The target is the sulfurtransferase complex subunit TusB from Endozoicomonadaceae.

Target sequence: MAILHLINKPGEPINLCQRTLTSGDGILLLEDGIYLLNSNTSLLSTLTENHSIYFLDNDHRARGTLVHVKNIIAVDYAQFVDLTICYDHVISWF

Starting minibinder: SRRERLRRRVLAYVAAFLRILERTGSPAAAFEEFVRRTGLDPSRLSGVNPDSPYETILWIVEYLN

Predicted structure:
């Protein structure tokens, strides 16, 4: 069973989500969760070793941030829909 | 395939919702207009929070799945 975890803000949500991750799970950053690409680069870089990490390109462009973490995948709305269909479950950490 | 048909149908509804969202600038207003235009029944699923466009997109996926 593979879960897609949605993170929409910095702070505790990513730390709580991290405690529940299992093999095959993915993480998707959206809205203010985009700021994790700058504030939590070490954590995200470590997580990419065993998990796919995505971000909504629209939310990234809207905020004008730089992506410093390698192997993180930009997705548009259509690709976001594809991810929600391909994973067995979606969990929102809003 | 069933998955591909689901994907195409979901994307069509999501595109319709996003066009309304772009015009209205309000996720709640866009959700209300979207359900009115499509005839989908918002009471069929519990827990819709229309303040987030991502909640509406997830609702569409669940509704059609």
């Amino acid at each position: 069973m593979a879960i897609l975890h949605l993170i929409n803000k910095p702070g505790e949500p990513i730390n709580l989500c991290q405690r529940t991750l299992t093999s095959g799970d993915g993480i998707l950053l959206l809205e203010d969760g985009i700021y994790l690409l700058n504030s939590n680069t070490s954590l995200l870089s470590t997580l990419t070793e065993n998990h796919s990490i995505y971000f909504l390109d629209n939310d990234h462009r809207a905020r004008g941030t730089l992506v410093h973490v390698k192997n993180i995948i930009a997705v548009d709305y259509a690709q976001f829909v594809d991810l929600t269909i391909c994973y067995d479950h979606v969990i929102s950490w809003f | 395939s069933r998955r591909e048909r689901l994907r195409r149908r979901v994307l069509a509804y999501v595109a319709a919702f996003l066009r309304i969202l772009e015009r209205t600038g309000s996720p709640a207003a866009a959700f209300e207009e979207f359900v009115r235009r499509t005839g989908l029944d918002p009471s069929r699923l519990s827990g819709v929070n229309p303040d987030s466009p991502y909640e509406t997109i997830l609702w569409i996926v669940e509704y059609l799945n």

All structures and binding changes here are computed predictions of each variant's interface, not measurements.

## Variant 1: Y54E

The binder's Tyr54, on helix 3, lies against target Leu30, Glu31, Leu56, Tyr77 and Phe80 and hydrogen-bonds to Asp59. The Y54E form is predicted to grip the target about as tightly, and is not kept. Glutamate retains most of the packing but loses the hydrogen bond and sits near the acidic Glu31 and Asp59. The ring appears dispensable.

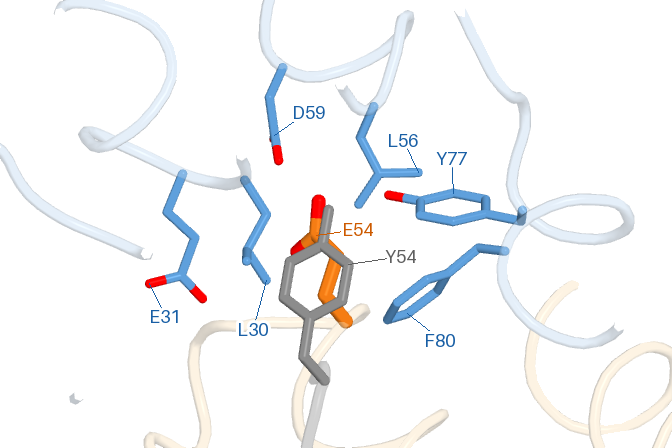
Y54E, with the old side chain gray, the new one orange, and target residues including Glu31, Asp59 and Phe80 blue. Here and below, any dashes link polar atoms that lie close in one sampled model; a bond that most other predictions lack is treated as absent in the text.

## Variant 2: L18N/S52Y/I57Q

In the binder, Leu18 on helix 1 meets target Tyr77, loop residue Ser52 grazes Glu31 and Phe94, and Ile57 on helix 3 rests against Tyr77 and Phe80. In the prediction, this variant performs far worse than the running best. It cannot be placed reliably on the target. Polar amides may suit the aromatic patch poorly, though the bulky tyrosine could also be responsible.

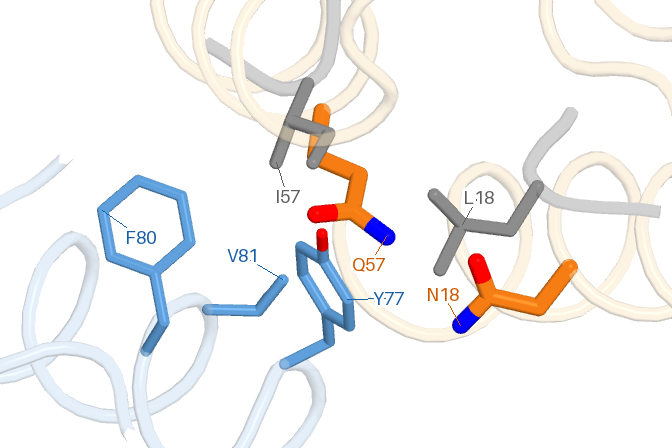
I57Q and L18N beside target Tyr77, Phe80 and Val81.

## Variant 3: L11E/L18F/V61L

On binder helix 1, Leu11 covers target Ala78 and Val81 and Leu18 meets Tyr77, while Val61 on helix 3 just reaches Thr84 and Ile85. This combination is flagged as probably far looser than the running best. No dependable binding mode emerges. I suspect the carboxylate facing a nonpolar patch, but the changes are not separated.

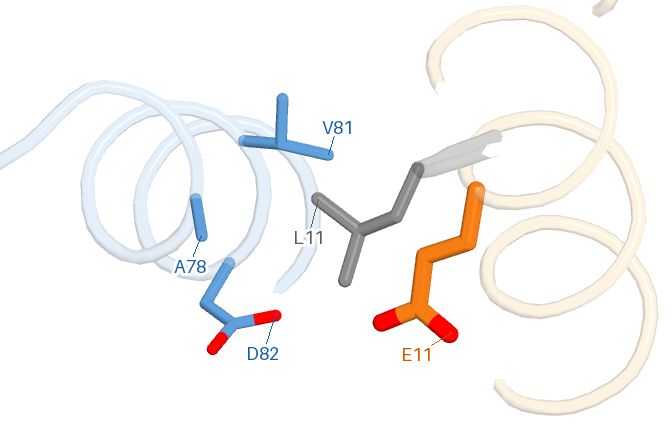
L11E beside target Ala78, Val81 and Asp82.

## Variant 4: R3V

Arg3, near the start of binder helix 1, brushes target Ile85 and Cys86. For R3V, predicted binding is essentially unchanged, and arginine stays. Valine still skims Ile85, suggesting that this edge position needs neither length nor charge.

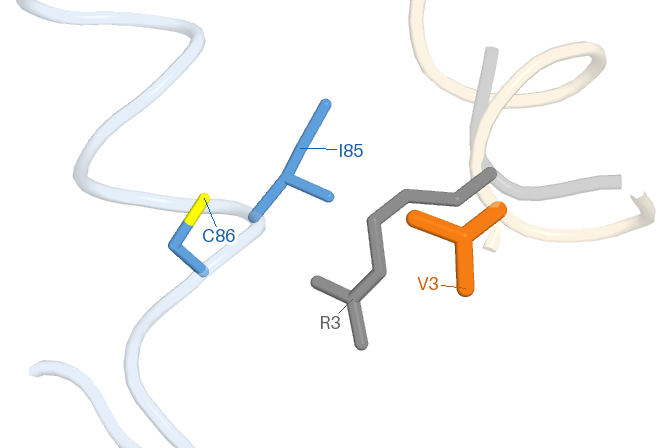
R3V beside target Ile85 and Cys86.

## Variant 5: L11A

This change shortens only binder Leu11, which sits over target Ala78 and Val81. The computed outcome is a loss of binding. The binder's placement becomes uncertain, so there are no new contacts to read. A methyl group is probably too small to cover the nonpolar surface that leucine buries.

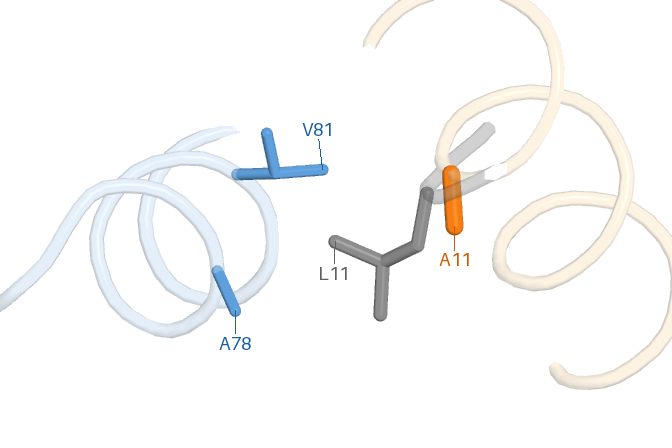
L11A beside target Ala78 and Val81.

## Variant 6: R7L/L11T/L18V

Along binder helix 1, Arg7 forms a salt bridge with target Asp82, Leu11 covers Ala78 and Val81, and Leu18 meets Tyr77. Swapped into the running best, these changes impair modelled binding. Leu7 still touches Asp82 but cannot pair with its charge, Thr11 only grazes its partners, and Val18 keeps Tyr77. The missing salt bridge and thinner packing may both contribute.

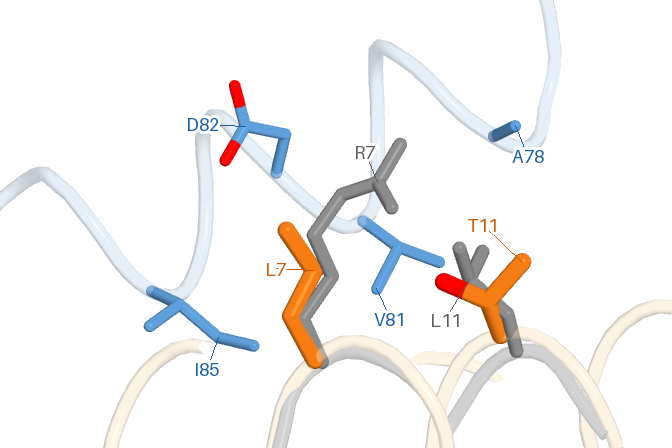
R7L and L11T beside target Ala78, Val81, Asp82 and Ile85.

## Variant 7: V61I

Binder Val61 makes only glancing contact with target Thr84 and Ile85. The V61I form is expected to hold the target about as tightly, so valine remains. Isoleucine settles against target Val81 and Thr84, but the fuller contact brings no evident benefit.

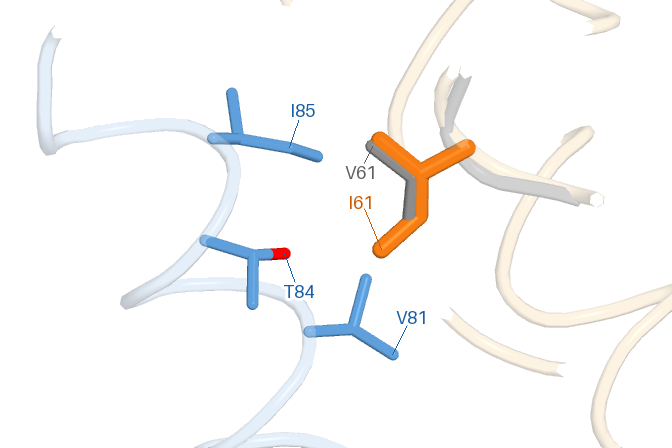
V61I beside target Val81, Thr84 and Ile85.

## Variant 8: S52R

Ser52, in the binder loop before helix 3, lightly touches target Glu31 and Phe94. Against the target, S52R is predicted to perform worse than the running best. Arginine merely brushes those residues and target Asn8, forming no salt bridge. Meanwhile binder Tyr54 loses its packing with Leu56 and Tyr77 and its hydrogen bond to Asp59, so the larger side chain probably disturbs how its neighbours sit.

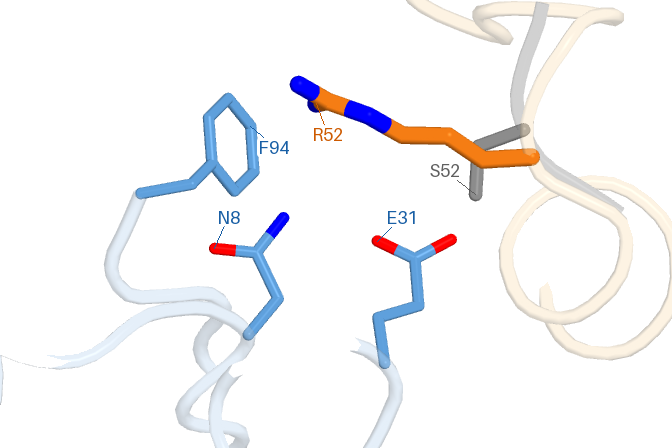
S52R beside target Asn8, Glu31 and Phe94.

## Variant 9: N65R

The binder's C-terminal Asn65 has no persistent contact with the target. N65R is flagged as probably tighter than the running best, and is carried forward. Arginine just reaches target Thr84. Its length may help, as may its charge near an acidic surface, but so light a contact explains little.

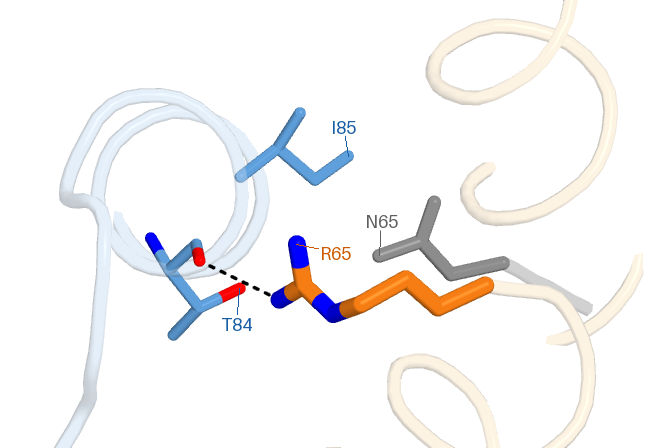
N65R beside target Thr84 and Ile85.

## Variant 10: L11F/S52T/Y54F

In the new running best, Leu11 covers target Ala78 and Val81, Ser52 hydrogen-bonds to Glu31, and Tyr54 lies in the patch around Leu30 and Phe80, hydrogen-bonded to Asp59. For this variant, predicted binding deteriorates sharply. No reliable complex is obtained. Phenylalanine lacks the hydroxyl for Asp59, but Y54E loses that bond harmlessly, so crowding at binder position 11 or 52 is at least as plausible.

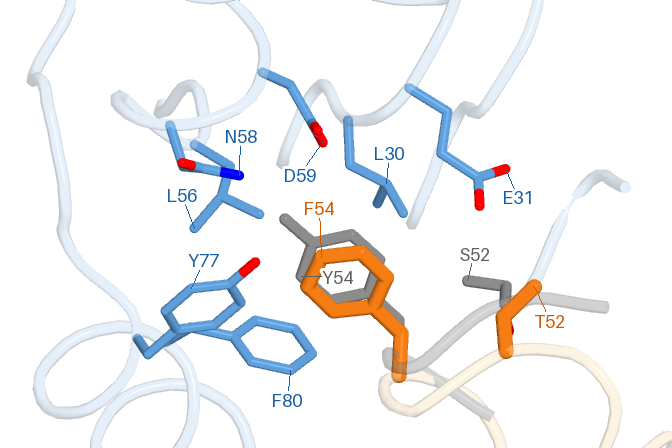
Y54F and S52T among target residues including Glu31, Asp59 and Phe80.

## Variant 11: L45V/N49G/Y54E

Binder loop residues Leu45 and Asn49 make no lasting target contact, whereas Tyr54 has its broad packing and its bond to target Asp59. The predicted outcome is a gain in binding, and all three changes are kept.

Val45 and Gly49 stay off the interface. Glu54 lies against target Leu30, Glu31, Leu56 and Phe80 and hydrogen-bonds to the Glu31 backbone, although it and binder Glu55 sit near target carboxylates. Binder Ser52 and Pro53 gain packing with Glu31 and Tyr77 respectively, while Val14 leaves target Val81. Since Y54E alone was neutral earlier, the loop changes may let this region settle differently, but no single change can take the credit.

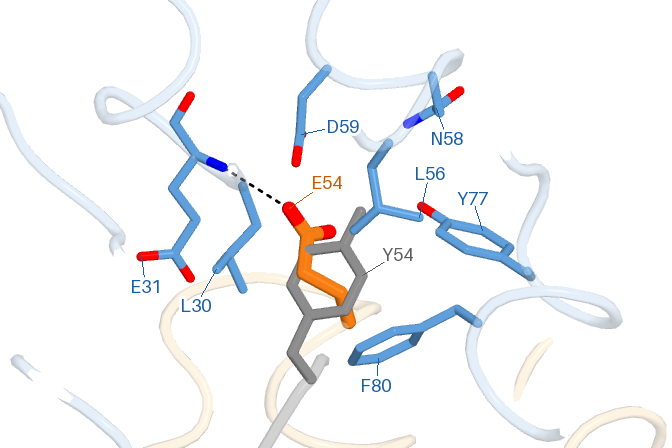
Y54E among target residues including Leu30, Glu31, Leu56 and Phe80.

## Variant 12: P53V

Pro53 opens binder helix 3 and leans on target Tyr77. Swapped into the running best, P53V weakens computed binding. Valine keeps that contact, and binder Glu54 and Leu58 gain Tyr77 and Phe80 respectively. However, Ser52 and Glu54 lose their packing against target Glu31, and the backbone hydrogen bond goes too. Proline's rigidity probably helps position its neighbours.

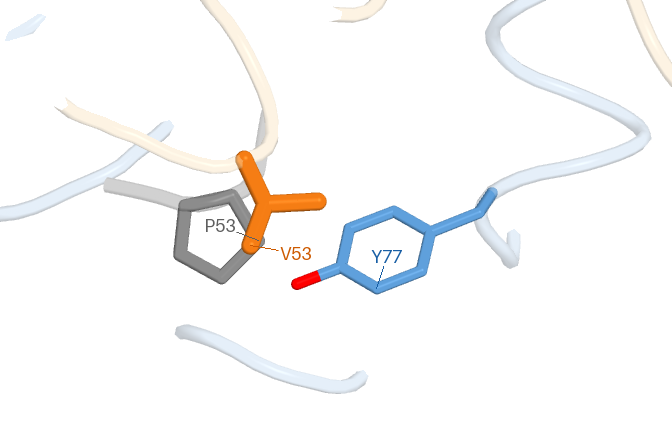
P53V beside target Tyr77.

## Variant 13: L11W/E55F/I57M

Binder Leu11 covers target Ala78 and Val81; on helix 3, Glu55 meets Phe94 and the like-charged Glu31, and Ile57 meets Tyr77 and Phe80. This form is predicted to grip far less tightly.

Trp11 adds a hydrogen bond to target Asp82, Phe55 adds Leu30, and Met57 adds Val81. Elsewhere, binder contacts shift toward target Thr84 and Ile85, while Val10 loses Val81, Leu18 loses Tyr77, and Ser52 loses its packing against Glu31. The added bulk may push the helices out of their preferred fit.

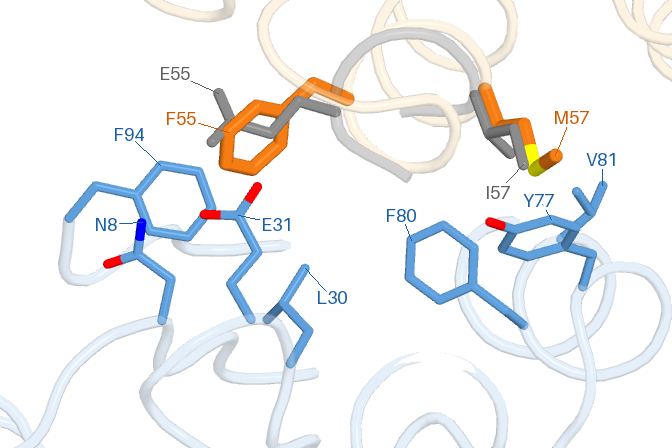
E55F and I57M among target residues including Glu31, Tyr77, Phe80 and Phe94.

## Variant 14: A16R

Ala16, on binder helix 1, has no stable partner on the target. A16R is predicted to perform better than the running best, and is carried forward. Arginine finds no partner either, so the contacts do not explain the gain. Longer-range electrostatics is one possibility.

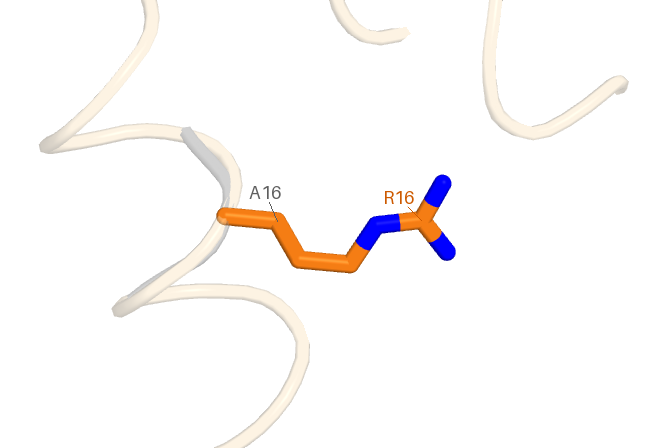
A16R, with no target residue near enough to draw.

## Variant 15: L6F

The binder's Leu6, on helix 1, rests against target Ile85. L6F comes out of the calculation as probably indistinguishable from the running best, and leucine stays. Phenylalanine meets the same residue, and its extra surface apparently adds nothing useful.

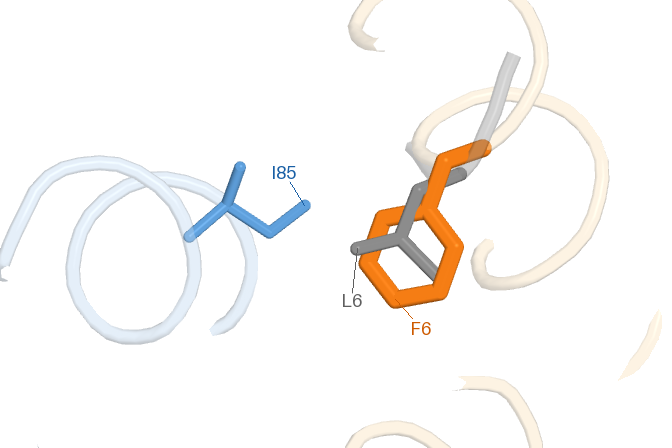
L6F beside target Ile85.

## Variant 16: L18I/E54W/I57V

Binder Leu18 meets target Tyr77, Glu54 lies against Leu30, Glu31, Leu56 and Phe80, and Ile57 spans Tyr77 and Phe80. For this variant, modelled binding deteriorates greatly.

Ile18 and Val57 keep their partners. Trp54 trades target Leu56 for target Leu6 and hydrogen-bonds to Glu31, and binder Leu58 gains Val90. Yet binder Ser52 and Glu55 lose their packing against Glu31, and Glu55 also leaves Phe94. The indole may displace this segment, though poorer fit at positions 18 and 57 could contribute.

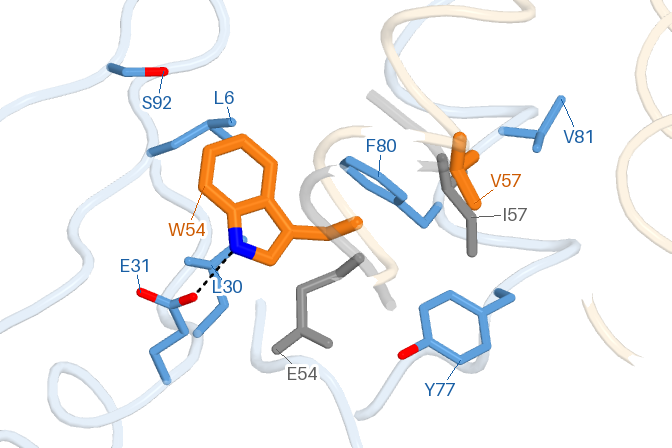
E54W and I57V among target residues including Leu6, Glu31, Tyr77 and Phe80.

## The overall best

The best design is variant 14, which carries A16R/L45V/N49G/Y54E/N65R. Its interface is confidently modelled, and its predicted binding is far better than that of the start.

Final sequence: SRRERLRRRVLAYVARFLRILERTGSPAAAFEEFVRRTGLDPSRVSGVGPDSPEETILWIVEYLR

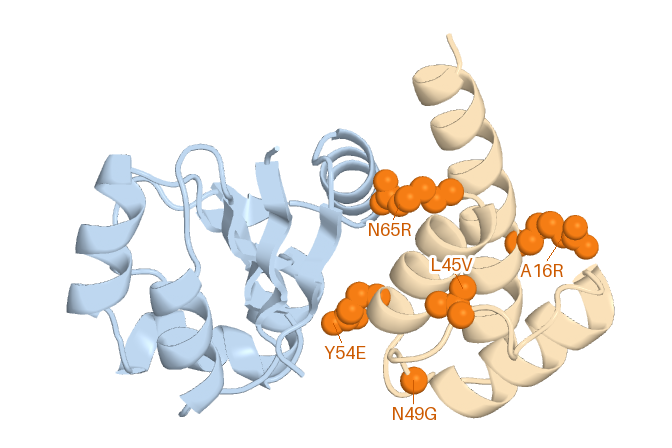
The final complex, with the target pale blue, the binder pale orange and the changed side chains as orange spheres.

The predictions favor medium-sized aliphatic side chains over the target helix running from Tyr77 to Ile85, supplied by binder Leu6, Val10, Leu11, Leu18 and Ile57. The case is strongest for Leu11, since Leu18 and Ile57 are changed only in combinations and Val10 is untested. Binder Leu58 extends the packing to target Leu6, while Arg7 pairs with target Asp82 and Arg65 hydrogen-bonds to the Thr84 backbone.

Near target Glu31, they favor a small hydrogen-bonding serine at binder position 52, proline at 53, and glutamate or tyrosine at 54. Changes away from the interface, such as Arg16, can also help. They argue against shrinking Leu11, enlarging Ser52, or introducing large aromatics together with other changes in the core of the interface, even when new contacts appear.